Reshaping a nanobody against a DUF6894 family protein

A tryptophan on one of the target's strands is the most distinctive residue at this binding site, which also takes in neighbouring strands, loops and a helical face. The target is a DUF6894 family protein from Ancylobacter, possibly a single domain of it, and the binder is a nanobody. All structures and binding outcomes here are computed, and none has been measured.

The target sequence is: MPIYSFKWSGEELPTEVDLPDEHAAWSEAVMTLGQMLRELDGSFPTEGELEMEVQSETGATVGWISVKTGKGRPPSTHQE

The starting nanobody is: QVQLQESGGGLVQAGGSLRLSCAASGSTSSIIRTGWYRQAPGKEREFVAGIQVSGLTYYADSVKGRFTISRDNDTVYLQMNSLKPEDTAVYYCAARALSLSSNARAGTYWGQGTQVTVSS

Predicted starting complex, target first:
């Protein structure tokens, strides 16, 4: 069974988990993030950033998630 | 801040069972995963079992089929069956948790350890 690594921002070492494929690895990343946010019950900082990357056993990036929070109107992406 | 307290260690004969407990306190809602590690005298600390906040469990090959990790609220358990002398070690609980200060970053918190001794 393939090994996938999950690394959160600020970690020196990733967590390695046996999962059947990339779809399972990505689904686990999403479920972990979702459950973590739910259990925080609204405590995530109003200005903050958290990243998590999933890599395959060969070191290739399967995907990543970035959560960024800010006060006021989000910068940048609107065209006026 | 997360604080971890292990309990349940002791002396047991080979083939026996023990259940370790890891009680978490403090900012426990920020925990991403909790795991068990062990260190035998003269050896490096090694991973034993982990549980993600999603409920996913995972194990070192050396304990698969014999150990079961589980979580009930803020307490994580390690059920250890079919114990071998090679399982003798200090067992440590560790939690990965977000630091919710200026940047939300993951950090690791460790317990003090509990001794497991398996006699032959």
């Amino acid at each position: 069974m393939p090994i996938y690594s999950f690394k959160w921002s600020g970690e020196e070492l990733p967590t390695e988990v046996d999962l059947p494929d990339e779809h399972a690895a990505w689904s686990e990343a999403v479920m972990t993030l979702g459950q973590m946010l739910r259990e925080l019950d609204g405590s995530f900082p109003t200005e903050g950033e958290l990243e998590m990357e999933v890599q395959s056993e060969t070191g290739a990036t399967v995907g990543w998630i970035s959560v960024k929070t800010g006060k006021g109107r989000p910068p940048s992406t609107h065209q006026e | 801040q997360v604080q971890l307290q292990e309990s349940g260690g002791g002396l047991v004969q080979a083939g026996g069972s023990l259940r370790l407990s890891c009680a978490a306190s403090g900012s426990t809602s920020s925990i991403i995963r909790t795991g068990w590690y062990r260190q035998a005298p003269g050896k490096e600390r090694e991973f034993v079992a982990g549980i993600q906040v999603s409920g996913l469990t995972y194990y070192a090959d050396s304990v698969k089929g014999r150990f079961t990790i589980s979580r009930d609220n803020d307490t994580v358990y390690l059920q250890m069956n079919s114990l071998k002398p090679e399982d003798t070690a200090v067992y440590y609980c560790a939690a990965r948790a977000l630091s919710l200060s200026s940047n939300a970053r993951a950090g690791t918190y460790w317990g003090q350890g509990t001794q497991v001794t398996v006699s032959s």

Numbering runs sequentially along each chain, with no antibody scheme. At the start, the binder's CDR1 sets Ile32 against the target's Trp8 and Met36, its CDR2 spans the helix and a strand, and its CDR3 reaches the target's Glu11, Phe44 and Leu50. Each design makes replacements in the template, meaning the best binder so far, and is compared with it.

How would V53I change the binder's engagement with the target? Predicted engagement is about unchanged. The binder's Val53, in CDR2, rests against the target's helical Thr32, Gln35, Met36 and Glu39, and the slightly larger isoleucine meets the same residues. Elsewhere, the binder's Ala104 loses touch with the target's Phe44. The template stays as it is.

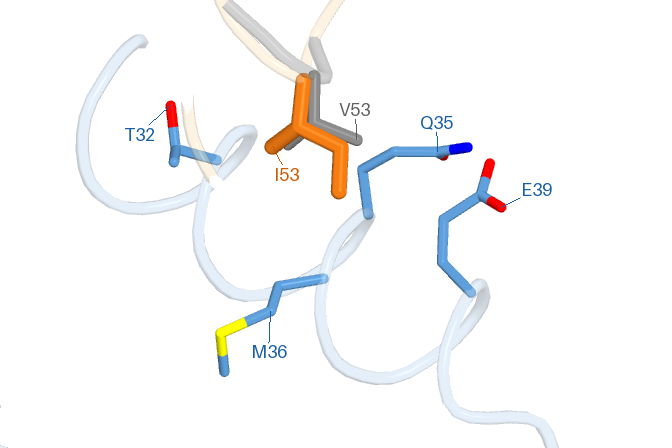
V53I beside Thr32, Gln35, Met36 and Glu39, with the old side chain gray, the new one orange and the target's residues blue. Here and below, any dashes link polar atoms that lie close in one sampled model; the discussion ignores those that don't recur across predictions.

In the computational model, does Q52N/S54G tighten or loosen the complex? It loosens it, and the binder can no longer be placed reliably. In the template, Gln52 and Ser54 of CDR2 both hydrogen-bond to the target's Glu28, and Ser54 also touches its Met31. Shortening one side chain and removing the other may undo that anchor, though the two effects cannot be separated.

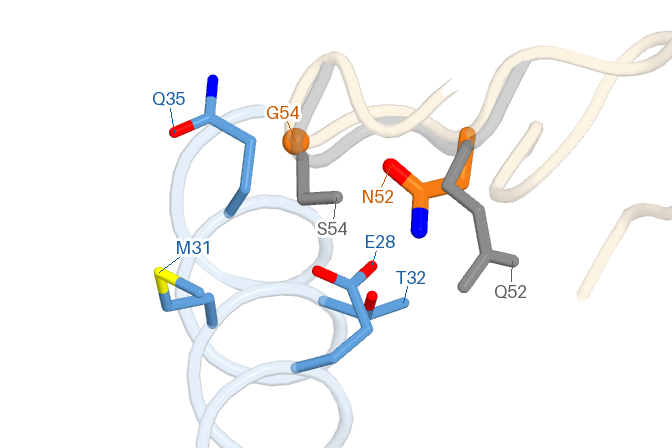
Q52N/S54G laid onto the template's pose, with the target's Glu28, Met31, Thr32 and Gln35.

How would R105L change the interaction? The prediction is that it hardly would. The binder's Arg105, in CDR3, only grazes the target's Gly10, and leucine finds no lasting partner, so the charge seems to matter little. The binder's Ser54 gains the target's Thr32 while its Ala104 loses Phe44, and the template is retained.

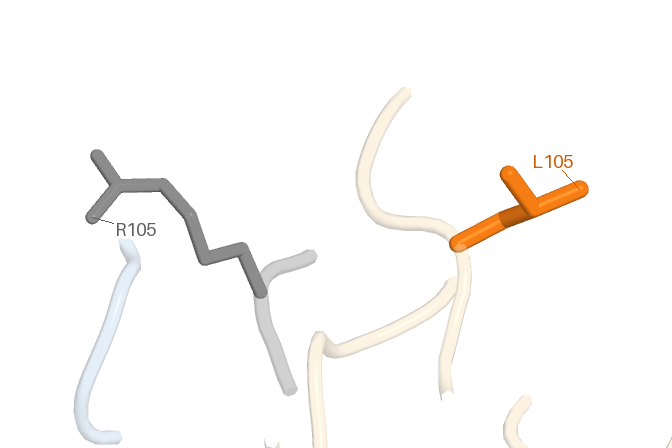
R105L, with the old binder laid onto the new pose and no target residue near enough to draw.

Is the V53T variant going to bind the target worse? Yes, worse by prediction, with no dependable binding arrangement. Threonine has nearly valine's shape but exchanges a methyl for a hydroxyl. Since isoleucine is tolerated, the helical patch around the target's Met36 probably prefers a nonpolar partner.

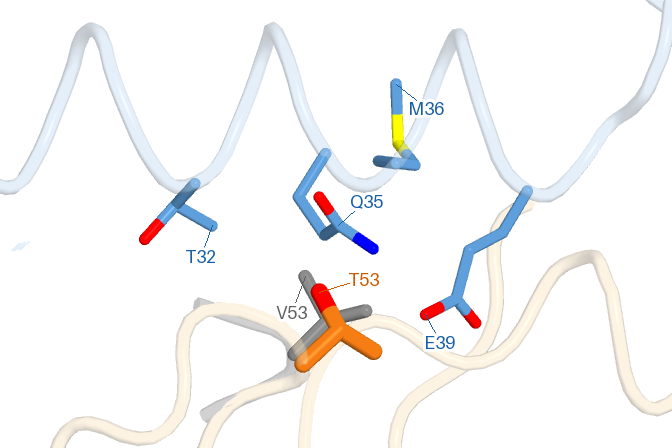
V53T laid onto the template's pose, with the target's Thr32, Gln35, Met36 and Glu39.

Does V53S/L56R/S102N cost us anything in binding? Yes, predicted binding falls, and the model settles on no clear placement. The binder's Val53 turns polar, and its Leu56, which lies against the target's Val17, Leu19 and Glu28, turns charged. Its Ser102 only brushes the target's Glu47 and Gly48 to begin with. Losing nonpolar surface in CDR2 is a plausible cause, but no one replacement can be blamed.

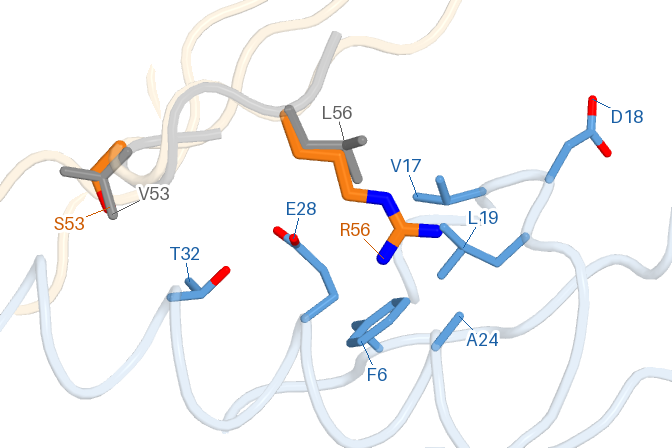
V53S and L56R laid onto the template's pose, near target residues including Val17, Leu19, Glu28 and Thr32.

Is complex formation favoured or disfavoured by Y58H? Neither, as far as the model can tell. The binder's Tyr58, in CDR2, covers the target's strand residues Thr15 and Val17. Histidine keeps Val17 and gives up Thr15, but hydrogen-bonds to the backbone of the target's Glu16, apparently an even trade. The template keeps tyrosine.

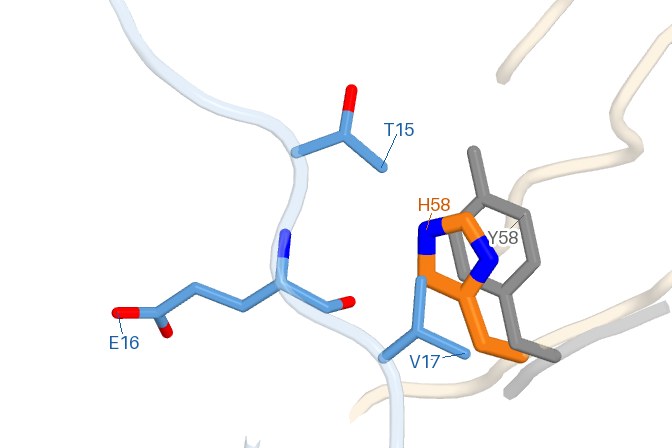
Y58H beside the target's Thr15, Glu16 and Val17.

What would S54R/L56R do to engagement? It weakens predicted engagement and leaves the binder's position uncertain. Arginine might seem a natural partner for the target's Glu28, but these replacements remove both the binder's small Ser54 hydroxyl and its nonpolar Leu56. Two long, charged side chains may simply not fit here.

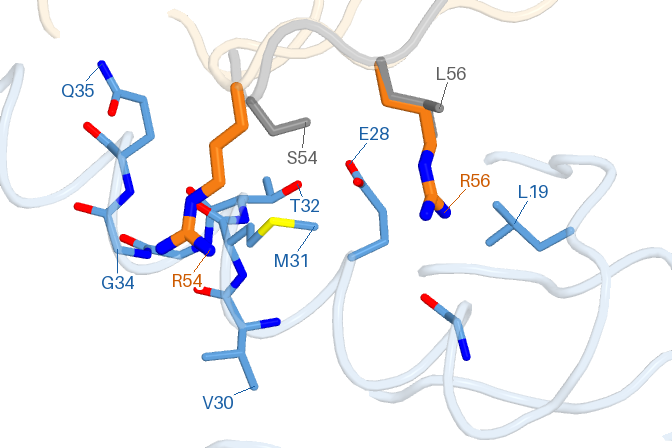
S54R/L56R laid onto the template's pose, near target residues including Leu19, Glu28, Met31 and Thr32.

Does R33Y/Y58L/A106L tighten or loosen the modelled complex? It loosens it, and no convincing arrangement emerges. The binder's Arg33, in CDR1, has a salt bridge to the target's Glu11 and a hydrogen bond to its Thr15. That arginine goes, along with the Tyr58 ring, while Ala106 in CDR3 grows beside the target's Trp8. Any of these could contribute.

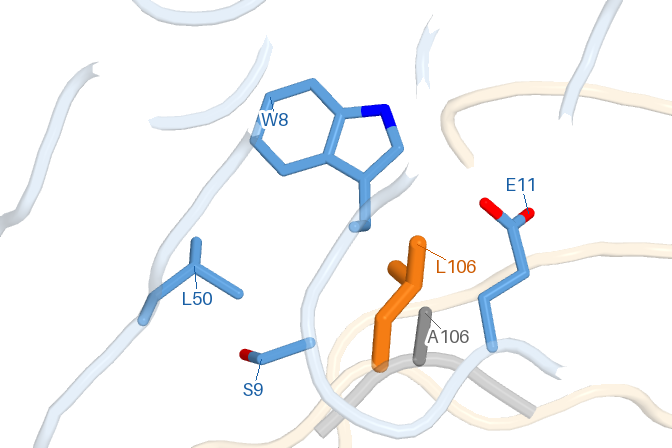
The A106L replacement, with the target's Trp8, Ser9, Glu11 and Leu50.

How would A106V change the interaction? It would strengthen it, the model predicts. The binder's Ala106 only skims the target's Trp8, Ser9 and Gly10. Valine nestles against Trp8 and Glu11, and its backbone hydrogen-bonds to that of Ser9, while the binder's Arg105 settles onto the target's Gly10. A compact, branched side chain seems to fill the gap and steady the backbone pairing. This design becomes the template.

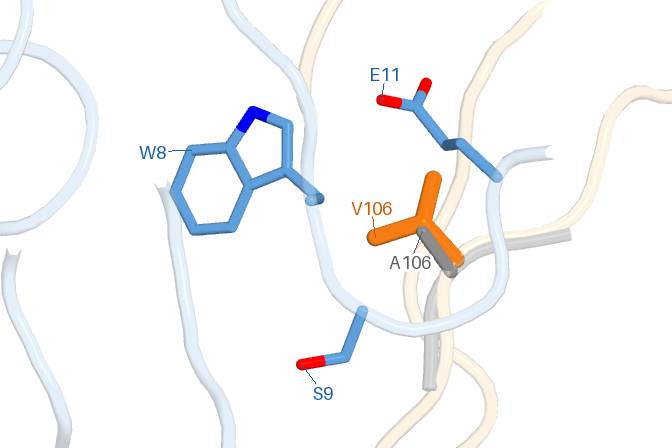
A106V beside the target's Trp8, Ser9 and Glu11.

Is the Y58L variant going to bind worse? Yes, it is predicted to. Leucine keeps the target's Val17 but loses Thr15, and the binder's Val53 slips off the target's Glu39. Histidine also gives up Thr15, but it offers a hydrogen bond in return, which leucine's side chain cannot do. Tyrosine stays.

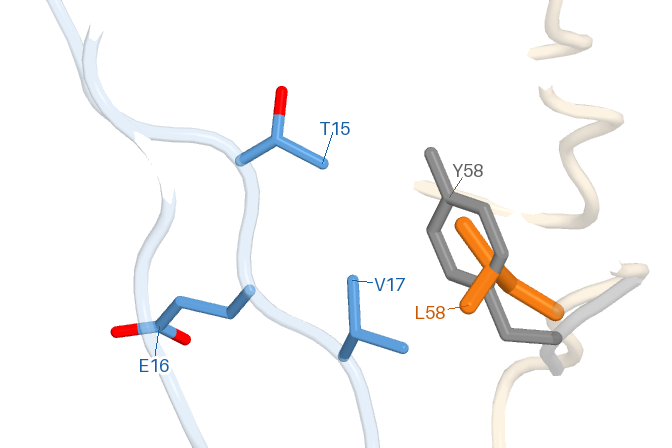
Y58L beside the target's Thr15, Glu16 and Val17.

Does A104L cost us anything in binding? No, it gains predicted binding. In this template the binder's Ala104, in CDR3, touches the target's Phe44 and Leu50. Leucine keeps both and extends to Pro45, Gly48 and Glu49, probably filling a largely nonpolar space between loop and strand. Although the binder's Val53 loses the target's Glu39 and its Leu98 loses Phe44, this is the new template.

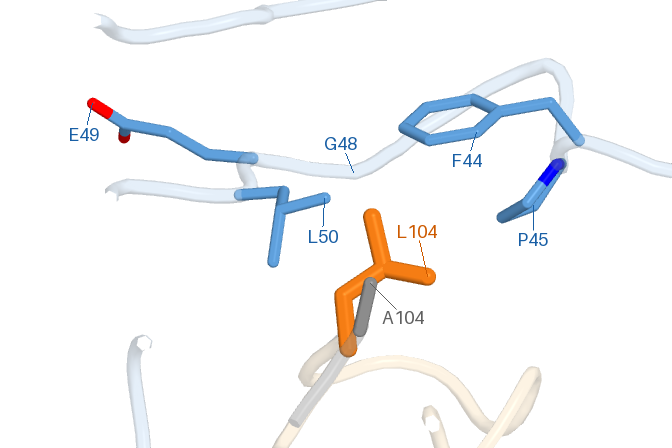
A104L among the target's Phe44, Pro45, Gly48, Glu49 and Leu50.

Is complex formation favoured or disfavoured by Q52F? Disfavoured, in the model. The binder's Gln52 now makes only glancing contact with the target's Glu28 and Thr32, whereas phenylalanine lies against Thr15 and Val17. However, the binder's Arg96 loses its hydrogen bonds to the target's Thr15 and Leu13 backbone. In this setting the new packing may not repay that loss, and the template is unchanged.

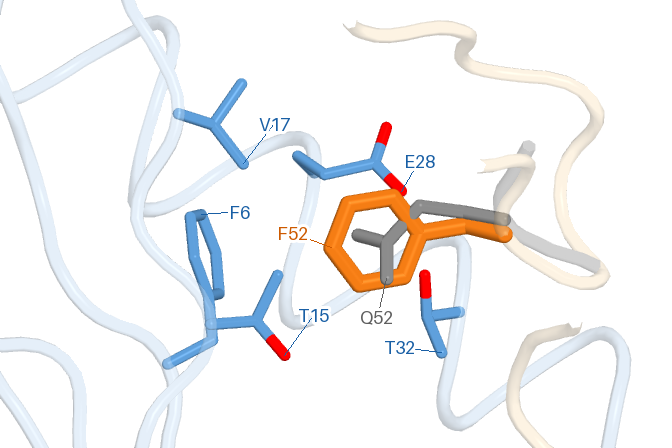
Q52F among the target's Phe6, Thr15, Val17, Glu28 and Thr32.

How would V53I/S54T change engagement? It strengthens computed engagement. The binder's Ile53 adds the target's Glu39 to its contacts with Thr32 and Gln35. Threonine at 54 preserves serine's hydrogen bond to the target's Glu28 and presses against Glu28, Met31 and Thr32, while the binder's Leu100 picks up the target's Ser43. V53I alone is neutral on the starting template, which hints at a role for threonine's extra methyl without isolating it. Both replacements enter the template.

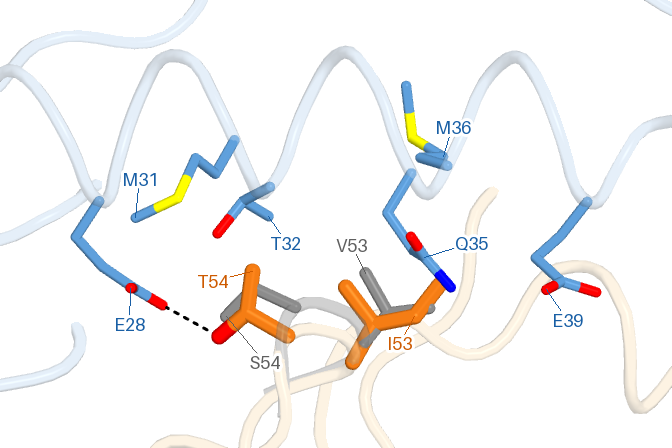
V53I/S54T against the target's Glu28, Met31, Thr32, Gln35, Met36 and Glu39.

In the model, does R33S/Q52F/G107S tighten or loosen the complex? It tightens it. The binder's Arg33 gives up its hold on the target's Thr15, and neither new serine makes a lasting contact. Phe52 trades glutamine's hydrogen bond to the target's Glu28 for packing against Thr15, Val17 and Glu28. The binder's Ile53 loses the target's Thr32 and Glu39, and its Arg96 loses the Leu13 bond but is left bonded to Thr15.

Since Q52F alone fares worse on an earlier template, its effect appears to depend on its surroundings. Removing Arg33 may make room for the ring, but the changes at 53, 54 and 107 could also matter. All three replacements are carried forward.

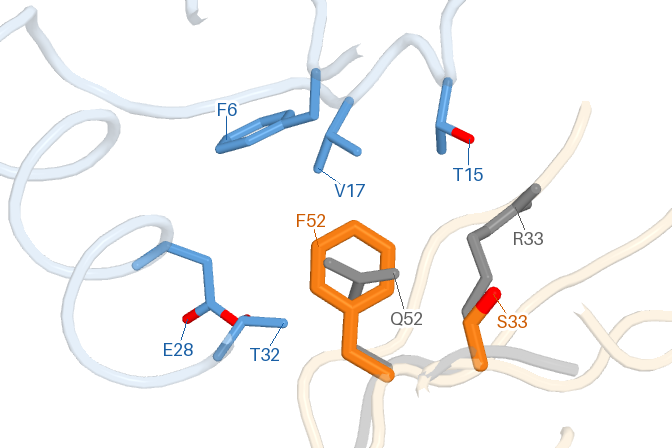
Q52F and R33S, with the target's Phe6, Thr15, Val17, Glu28 and Thr32.

How would S99N change the interaction? It likely wouldn't, by this prediction. Neither serine nor asparagine at this CDR3 position stays in contact with the target, so there is little to gain or lose. The template keeps serine.

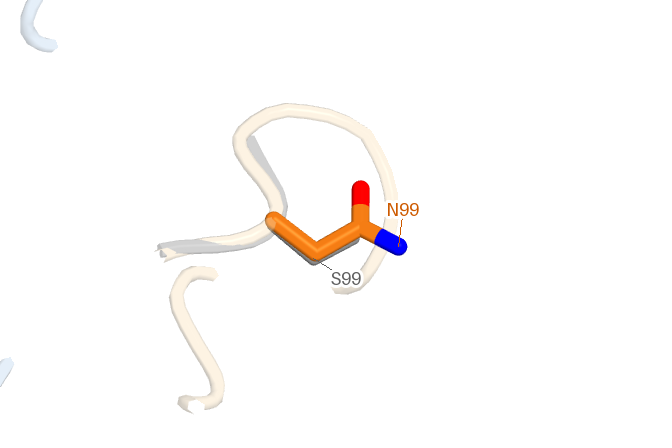
S99N, with no target residue near enough to draw.

Is the Y58R variant going to bind worse? Yes, the model expects so. Arginine keeps the target's Val17, leaves Thr15 and forms salt bridges with Glu16 and Asp18. Meanwhile the binder's framework Lys64 loses its own bridge to Asp18, and its Phe52 comes off the target's Glu28. Some packing is gained elsewhere, and the binder's Asp61 no longer sits near the like charge of Asp18. Even so, exposed salt bridges seem a poor substitute for the ring, so tyrosine stays.

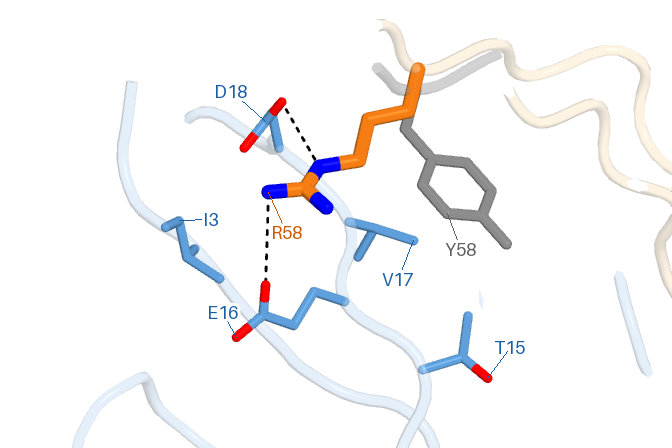
Y58R beside the target's Ile3, Thr15, Glu16, Val17 and Asp18.

Does L56D cost us anything in binding? Yes, a great deal of predicted binding is lost. The binder's Leu56 lies against the target's Leu19 and Glu28. Aspartate abandons Leu19 and puts a negative charge beside Glu28, so repulsion probably compounds the lost nonpolar contact. The binder's Phe52 also loses the target's Thr15 and its Thr54 stops packing against Glu28, though Ile53 regains helix contacts. Leucine stays.

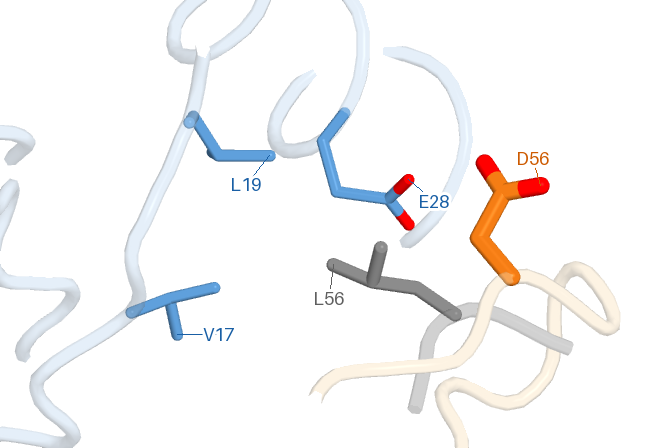
L56D beside the target's Val17, Leu19 and Glu28.

Is complex formation favoured or disfavoured by F52Y/L56Y/L100S? Strongly disfavoured, in the prediction. The binder's Tyr52 keeps the target's Thr15 but exchanges Val17 and Glu28 for Phe6 and Thr32. Its Tyr56 keeps leucine's partners, adds the target's Val17 and hydrogen-bonds to the Asp18 backbone. Its Ser100 lets go of the target's Ser43, while its Leu98 gains Leu40. These contacts do not explain so large a drop, and the template stands.

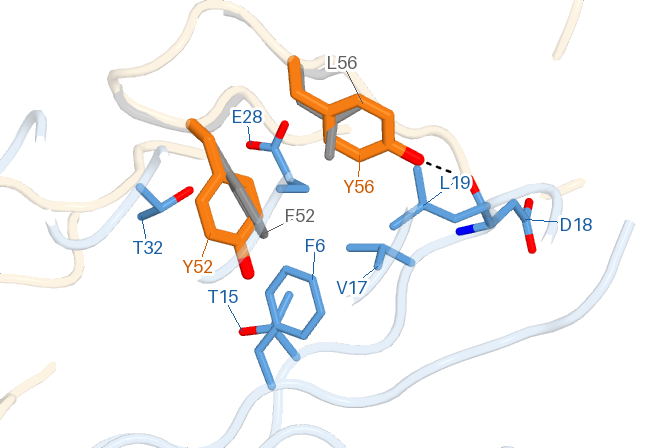
F52Y and L56Y among target residues including Phe6, Thr15, Val17, Asp18, Leu19 and Glu28.

How would S29G/T54V/L104Q change engagement? It weakens modelled engagement. The binder's position 29, in CDR1, only brushes the helix either way. Val54 touches the target's Met31 and Gln35 but cannot hydrogen-bond to Glu28. Gln104 keeps the target's Phe44 and Pro45 and bonds to the Glu49 backbone, but loses Gly48. The binder's Phe52 also shifts from the target's Glu28 to Phe6, and its Ile53 leaves Met36. The missing hydroxyl at 54 and the polarity at 104 are both plausible causes, and none of the three is kept.

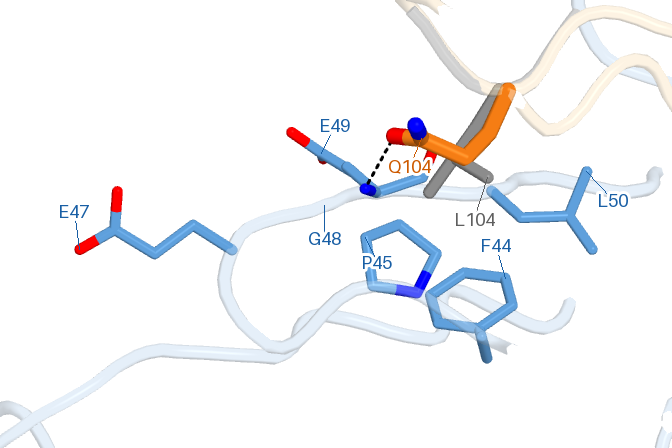
The L104Q replacement, with the target's Phe44, Pro45, Glu47, Gly48, Glu49 and Leu50.

The best design overall carries R33S/Q52F/V53I/S54T/A104L/A106V/G107S. It is predicted to bind far better than the starting nanobody, and its interface is modelled with confidence.

Its sequence is: QVQLQESGGGLVQAGGSLRLSCAASGSTSSIISTGWYRQAPGKEREFVAGIFITGLTYYADSVKGRFTISRDNDTVYLQMNSLKPEDTAVYYCAARALSLSSNLRVSTYWGQGTQVTVSS

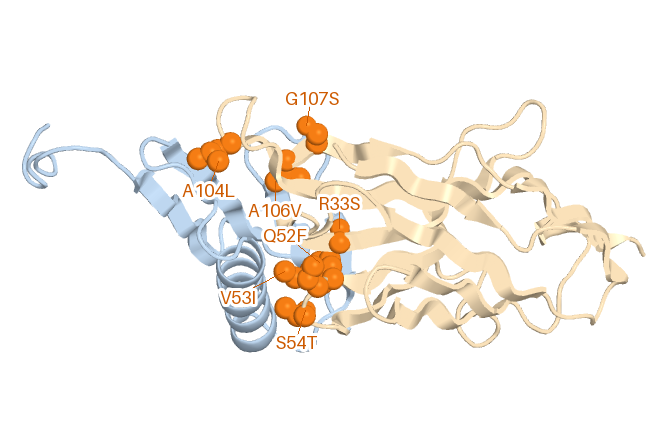
The final complex, with the target pale blue, the binder pale orange and the side chains that differ from the start as orange spheres.

Against this target, the predictions favour well-fitted nonpolar side chains supported by a few polar anchors. In CDR3, the clearest gains come from valine at 106, against the target's Trp8 and paired by backbone with Ser9, and leucine at 104, beside its Phe44 and Pro45. Around them, the binder's Ile32 and Leu98 cover the target's Met36, its Arg96 holds the target's Glu11 and Thr15, and its Lys64 pairs with the target's Asp18.

In CDR2, the predictions favour valine or isoleucine at 53 on the helix, a small hydroxyl side chain at 54 for the target's Glu28, leucine at 56 beside the target's Leu19, and tyrosine or histidine at 58 over the strand. Phenylalanine at 52 is favoured only in company with the other replacements. The binder's positions 99 and 105 tolerate the changes tried.

The predictions argue against a polar side chain at 53, a charge at 56, especially a negative one beside the target's Glu28, and leucine or arginine in place of the ring at 58. Every design that removes the hydroxyl at 54 also fares worse, though always with other replacements present. Extra contacts, even salt bridges, do not by themselves improve predicted binding.